# Designing a three-helix minibinder against a winged helix-turn-helix protein, change by change

The target is a winged helix-turn-helix domain-containing protein from Bacillota.

Target sequence: MRTIQDILKIDDHYQLDINRQLLLKNGFSIGLSRIECRILYYLALHLGRPVPSEQIVAYVWGDESYISKQSLYVYINRVRKHLEDDPKHPKHLLTIHGFGYILALHGTAEGS

Starting minibinder: QNFTSIEEVEEAFEEFVEKAEEMSPEEAEKKFVEFLERVGPPSDEMDELLLRLMKRQHEIYERVKEKEQ

Co-folded model of the target and the binder:
Amino acid sequence: MRTIQDILKIDDHYQLDINRQLLLKNGFSIGLSRIECRILYYLALHLGRPVPSEQIVAYVWGDESYISKQSLYVYINRVRKHLEDDPKHPKHLLTIHGFGYILALHGTAEGS
Amino acid sequence: QNFTSIEEVEEAFEEFVEKAEEMSPEEAEKKFVEFLERVGPPSDEMDELLLRLMKRQHEIYERVKEKEQ
């Protein structure tokens, strides 16, 4: 029996199908690697709140303390290529310099 | 250009290792990041390889850093 929560709805325009590793973006299905999916999933669990780079690394790779912030940045940019309309000027997956990253999508962090 | 196969990535990394001894720690890390950016389509197998290579690069970084005192 599959669960009814196979799809993480981030907002009306973005959903993550965790089991199939798909970003559903405005009706398009975009394939993600396992690492890309784990990064996006973890940031979505903290939607609207900054997450330290070390915490992302620990979730995604476990106790692999040798994963550098520069290596994480490469993977963040891979996720941005799927998520953002213009990866050079991201609107959703943002860097908090000296700290980590935040996922901010329309209408999810503000409430009504 | 992108490296698209496990063999291409492994060969490119070994070429990086050969050159890393002549680099500063900063240059070696920069070159490793450039290498990572050139790895082609993501896959679970590729990501597992890259995890192993990140560990090896860390060891290289520490070795080169010790040389600079």

Every structure and binding effect below is a computed prediction, plausible perhaps, but not a measurement.

## Helix 3 against R34, W61 and Y66

Round 1 made two changes in the binder's helix 3, D44->N and L51->H. Predicted binding improved, so the pair became the incumbent. D44 had paired its charge with the target's R34 and hydrogen-bonded to that residue's backbone. N44 gave up the salt bridge, kept the backbone bond and added one to Q21. L51 had rested against the target's W61 and Y66; H51 stayed against both and also hydrogen-bonded to Y66. A likely reason is that histidine offers these aromatics both a flat ring and a polar group, where leucine offers only grease. The two changes came together, so neither can claim the gain.

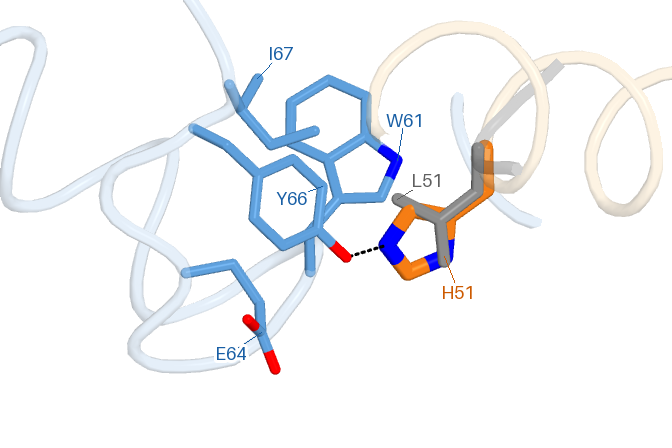
Close-up of L51->H, with the old side chain in gray, the new one in orange and the target's W61, E64, Y66 and I67 in blue. Throughout, dashed lines are the polar contacts of just the one model drawn; the text follows the consensus of the predictions, so the two can differ.

Round 2 changed the new histidine again, H51->D. Predicted binding was much reduced, and the incumbent stayed. D51 kept only a hydrogen bond to the target's W61 and lost Y66 altogether. Aspartate is small and charged, so it probably cannot replace the ring's broad contact with two aromatic side chains. The neighboring M54 moved onto Y66, but that evidently did not compensate.

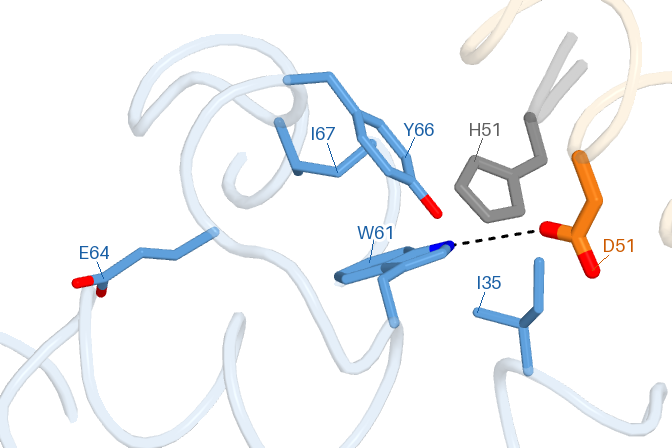
Close-up of H51->D beside the target's I35, W61, E64, Y66 and I67.

Round 3 paired N44->H with H58->I, at opposite ends of the helix 3 contact surface. Predicted binding was again far lower, and neither change was kept. In the incumbent, N44 bonded to the target's Q21 and to the backbone of R34, while H58 sat against Y66. The model did not settle on a reliable placement for the variant, so there are no new contacts to read. One possibility is that isoleucine, which has no ring, suits Y66 less well than histidine, but the pairing leaves that untested.

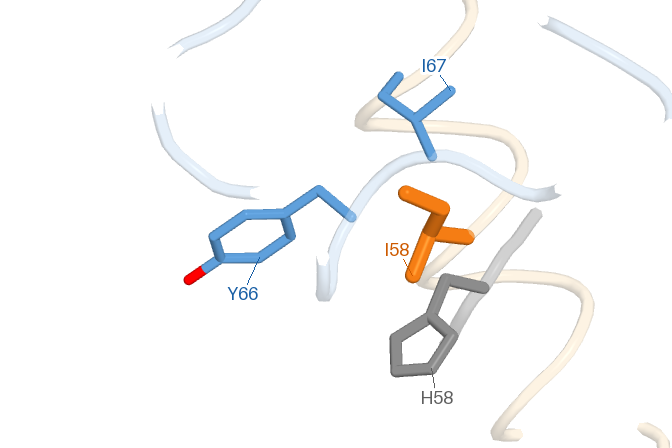
Close-up of H58->I near the target's Y66 and I67.

## The loop before helix 3, and position 51 again

Round 4 turned to the loop between helices 2 and 3 with P42->G. Predicted binding improved, and G42 joined the incumbent. P42 had leaned on the target's E36; G42 makes only slight contact with E36 and S33. Since contact was lost, contacts do not explain the gain. It may be that the loop fits better without proline's rigid ring.

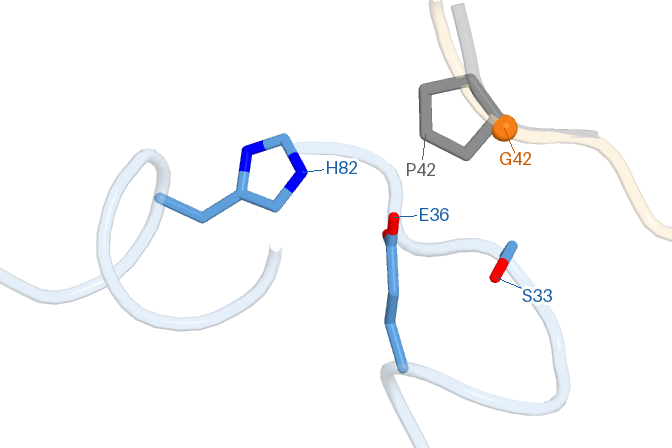
Close-up of P42->G, with the target's S33, E36 and H82.

Round 5 tried H51->F. Predicted binding was unchanged, so H51 stayed. F51 lost the hydrogen bond to the target's Y66 but still covered W61 and Y66, and reached I67 as well. This suggests that an aromatic ring matters more here than the polar bond.

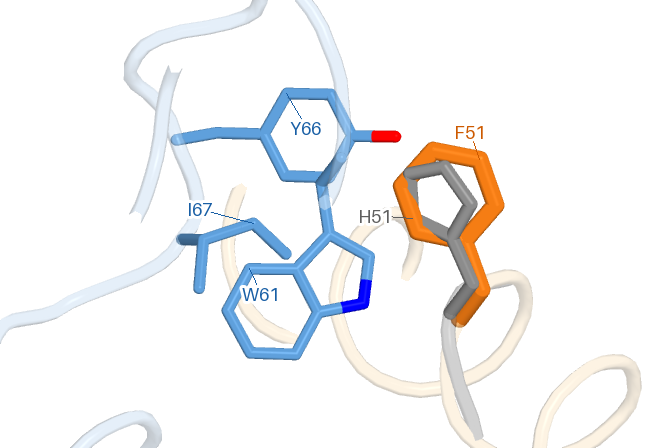
Close-up of H51->F against the target's W61, Y66 and I67.

Round 6 made the change G42->A. Predicted binding held level, and the glycine was retained. A42 touched the target's S33, E36 and R78 only lightly. Elsewhere, the binder's V39 gained a backbone hydrogen bond to R78, while E29 lost its contact with Q70 and E48 its salt bridge with R34. Alanine also lacks proline's ring, so the result fits the idea that removing the ring was what helped.

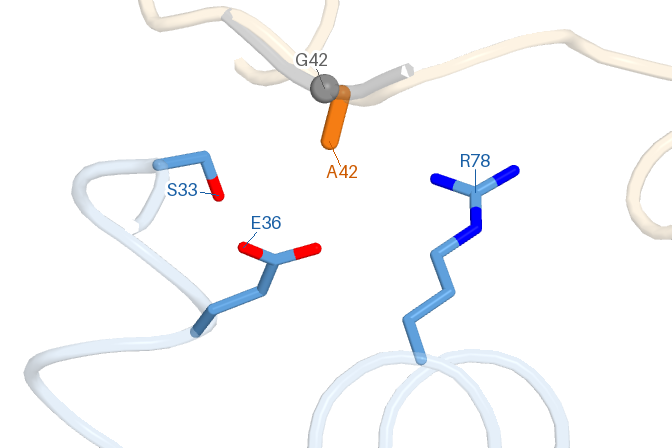
Close-up of G42->A, with the target's S33, E36 and R78.

Round 7 combined N44->D with H51->Y. Predicted binding was reduced, and the incumbent stood. D44 kept its hydrogen bonds to the target's Q21 and the backbone of R34, but no longer lay against R34's side chain. Y51 held on to W61 and Y66, including the bond to Y66, and added I67. E29 also came away from Q70. These are small losses, and they do not clearly account for the drop or show which change caused it.

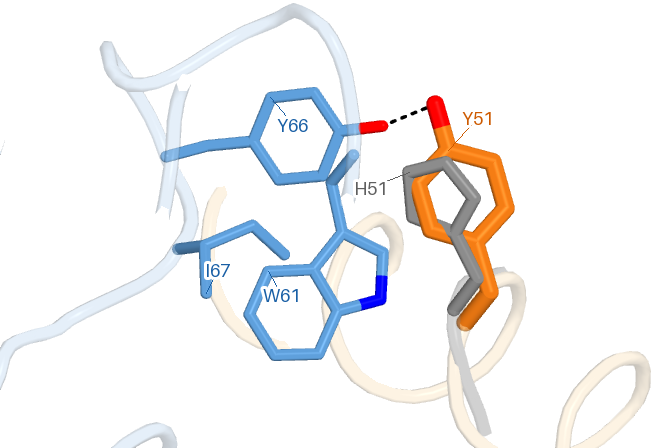
Close-up of H51->Y, with the target's W61, Y66 and I67.

Round 8 put G40->D in the loop together with H51->D. Predicted binding fell by a large margin, and neither was adopted. Position 40 had no steady contact with the target before or after. D51 again kept just a hydrogen bond to W61 and lost Y66, the same pattern as when it was tried alone in round 2. The small acid at 51 is therefore a sufficient explanation, though any effect of D40 remains unknown.

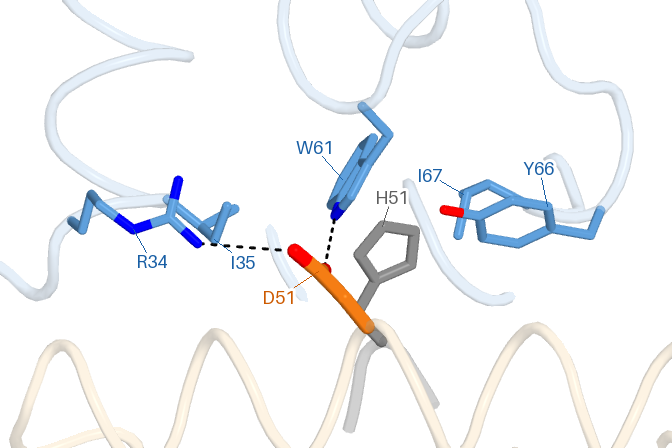
Close-up of H51->D, with the target's R34, I35, W61, Y66 and I67.

## Positions 48 to 51, facing R34, W61 and Y75

Round 9 joined E48->D and L50->W, both on helix 3. Predicted binding was much reduced, and the incumbent was kept. D48 preserved the salt bridge with the target's R34. W50 pressed against S71 and Y75, where L50 had only brushed Y75 and R78. Meanwhile the binder's L36 lost S71, and H51 lost W61. A plausible reading is that the bulky tryptophan gained its own contacts at its neighbors' expense.

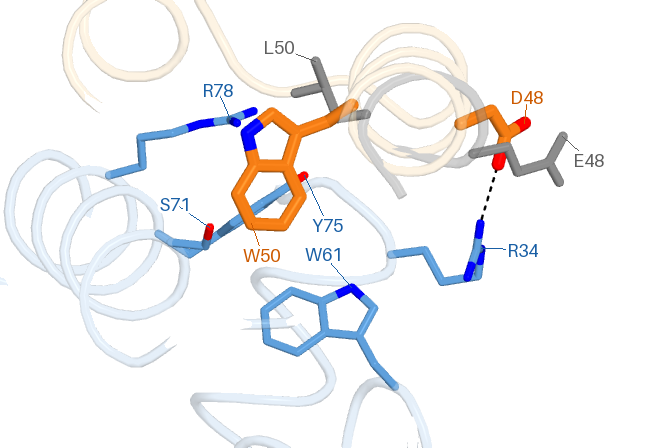
Close-up of L50->W and E48->D, with the target's R34, W61, S71, Y75 and R78.

Round 10 tested L50->Q. Predicted binding was about the same, so L50 stayed. Q50 formed hydrogen bonds to the target's Y75 and R78, but N44 lost its bond to Q21 and D47 its bond to the backbone of R34. The new polar contacts probably just offset the lost ones.

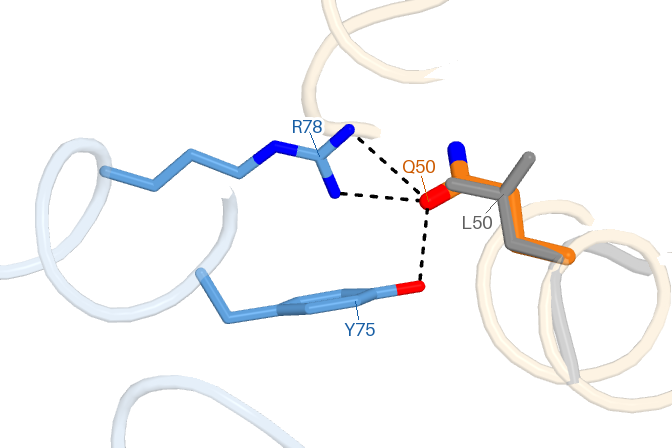
Close-up of L50->Q beside the target's Y75 and R78.

Round 11 returned to position 51 with H51->E. Predicted binding dropped sharply, and the change was discarded. E51 reached the target's R34 for a salt bridge and also touched I35 and W61, but it left Y66, and E48 lost its own salt bridge with R34. Here too, a charged, ringless side chain seems a poor match for the aromatic pair, even with a new ion pair in return.

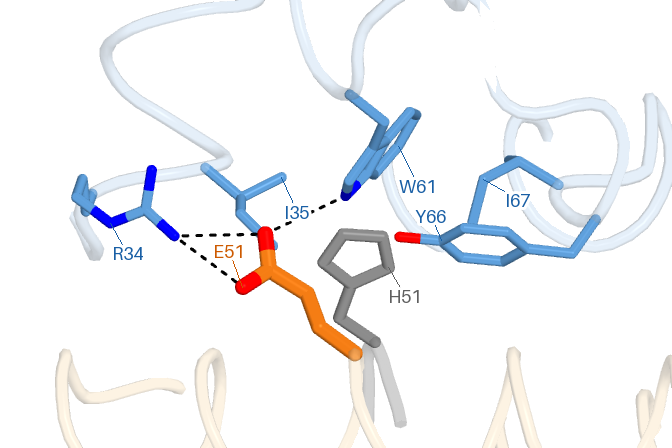
Close-up of H51->E, with the target's R34, I35, W61, Y66 and I67.

## Helix 2 and the D47 contact network

Round 12 changed L36->I on helix 2 and D47->N on helix 3. Predicted binding was far lower, and the incumbent remained. L36 had covered the target's S71 and V74, with its backbone bonded to R78. D47 had hydrogen-bonded to S33, Y75 and the backbone of R34 and I35. No dependable pose emerged for the variant, so the fate of those contacts is unknown. Asparagine is close to aspartate in size but lacks its charge, which may matter here.

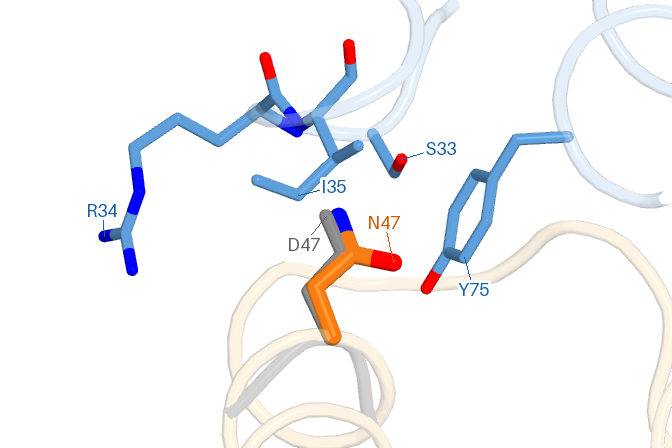
Close-up of D47->N laid onto the earlier design's pose, with the target's S33, R34, I35 and Y75.

Round 13 paired D47->E with L50->F. Predicted binding was strongly reduced, and both were dropped. The model again gave no trustworthy pose. Glutamate keeps the charge of D47 but is longer, so it may not fit the same tight set of bonds; F50 could equally be at fault.

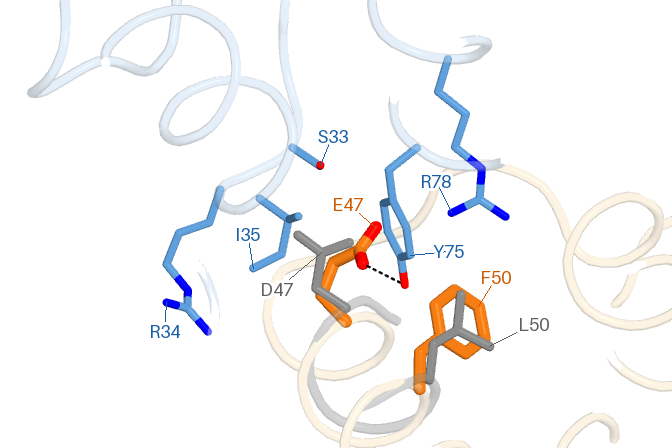
Close-up of D47->E and L50->F, with the target's S33, R34, I35, Y75 and R78.

Round 14 combined L36->Q with H51->Y. Predicted binding was far worse, and the incumbent was unchanged. Q36 still lay over the target's S71 and V74 and even added a hydrogen bond to S71, while Y51 kept W61 and Y66 and gained I67. The contacts therefore do not explain the fall. A polar side chain in leucine's greasy spot by V74 is one possible cost.

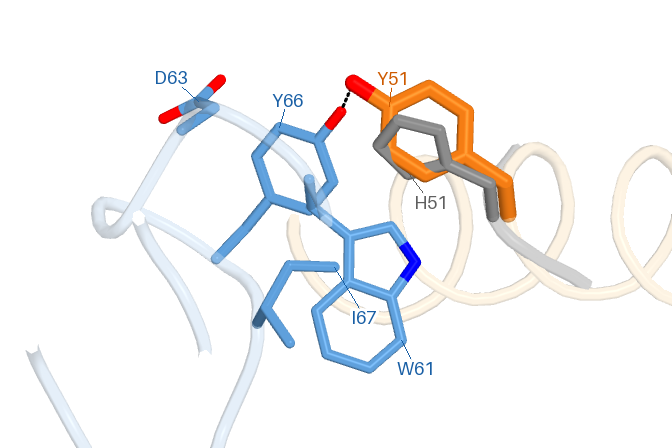
Close-up of H51->Y, with the target's W61, D63, Y66 and I67.

Round 15 tried F32->Y on helix 2 along with D47->E. Predicted binding was heavily reduced, so neither went forward. F32 had only grazed the target's S71, whereas D47 held several bonds. With no reliable pose, the cause stays open, although E47 had now done badly with two different partners.

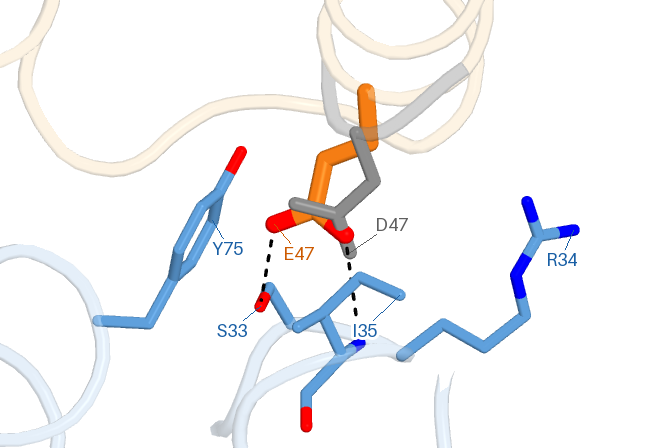
Close-up of D47->E, with the target's S33, R34, I35 and Y75.

Round 16 made two changes on helix 2, F32->H and L36->G. Predicted binding was much lower, and the incumbent held. The variant had no pose worth interpreting. Glycine has no side chain to cover S71 and V74 as L36 did, which is a likely part of the loss, but H32 was not tested separately.

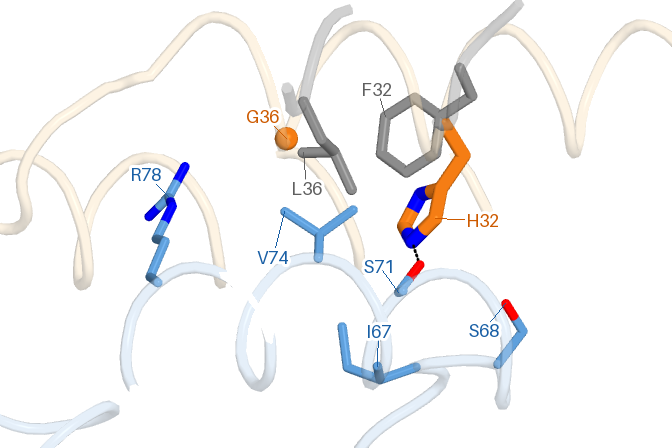
Close-up of L36->G and F32->H, with the target's I67, S68, S71, V74 and R78.

Round 17 paired E37->F on helix 2 with D47->Y. Predicted binding was again greatly reduced, and nothing was carried forward. E37 had rested against the target's V74. Tyrosine is bulkier than aspartate and uncharged, so it probably cannot keep D47's bonds, but the model gave no firm pose to confirm this.

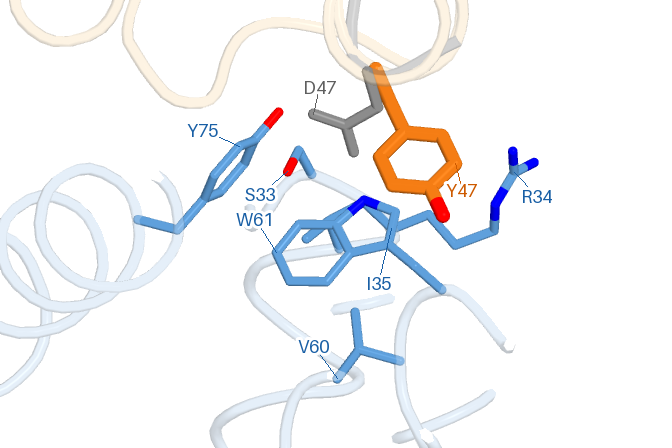
Close-up of D47->Y laid onto the earlier design's pose, with the target's S33, R34, I35, V60, W61 and Y75.

## Position 48 and the far end of helix 3

Round 18 joined E48->D with Y61->K, a binder residue near the chain's end. Predicted binding improved, and the pair entered the incumbent. D48 kept the salt bridge with the target's R34, and position 61 had no steady contact before or after. E29 exchanged its contact with Q70 for a hydrogen bond to S68. None of this clearly explains the gain, and the two changes were not separated.

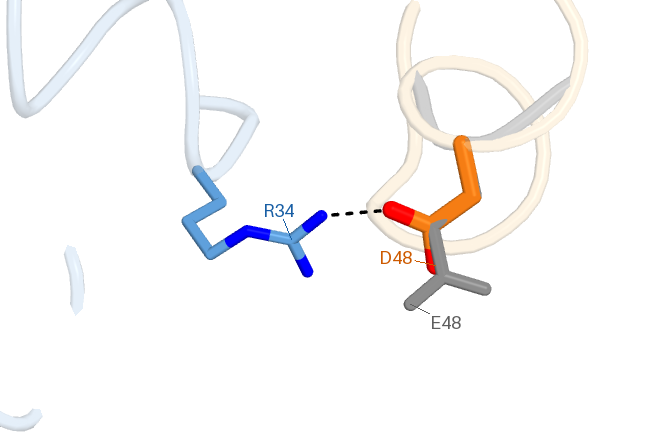
Close-up of E48->D with the target's R34.

That incumbent is the best design of the run, with predicted binding far better than the start. It carries P42->G, D44->N, E48->D, L51->H and Y61->K.

Final design: QNFTSIEEVEEAFEEFVEKAEEMSPEEAEKKFVEFLERVGPGSNEMDDLLHRLMKRQHEIKERVKEKEQ

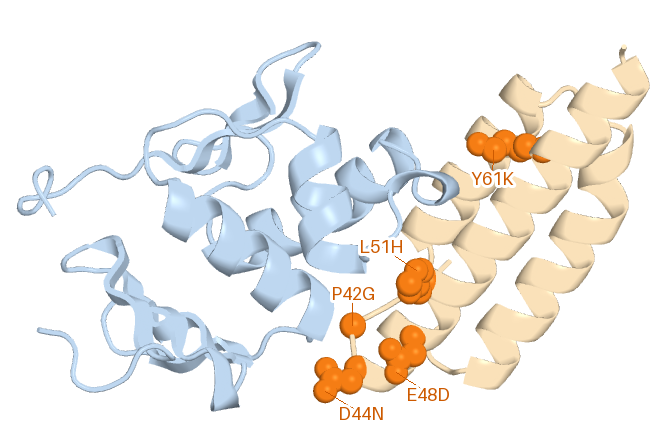
The whole final complex, with the target in pale blue, the binder in pale orange and the side chains that differ from the start as orange spheres.

## What this target wants from a binder

The predictions favor an aromatic side chain at position 51, facing the target's W61 and Y66. Histidine and phenylalanine scored alike there, while aspartate and glutamate alone were far worse. Tyrosine is unresolved, having appeared only in pairs that lost.

They also favor keeping D47, which bonds around S33, R34, I35 and Y75. Asparagine, glutamate and tyrosine all came with large losses, though always alongside another change. The same caution applies to L36, the greasy contact for S71 and V74, where isoleucine, glutamine and glycine all appeared in losing pairs.

Near R34, an acid at 48 is favored, and aspartate is at least compatible with a gain. N44 is a sound choice beside it. Position 50 tolerates leucine or glutamine; large aromatics there appeared only in losing pairs. At 42, a small residue is preferred to proline.

Above all, avoid trading the aromatic contact at 51 for charge, and test changes at 36 and 47 singly before trusting any explanation of them.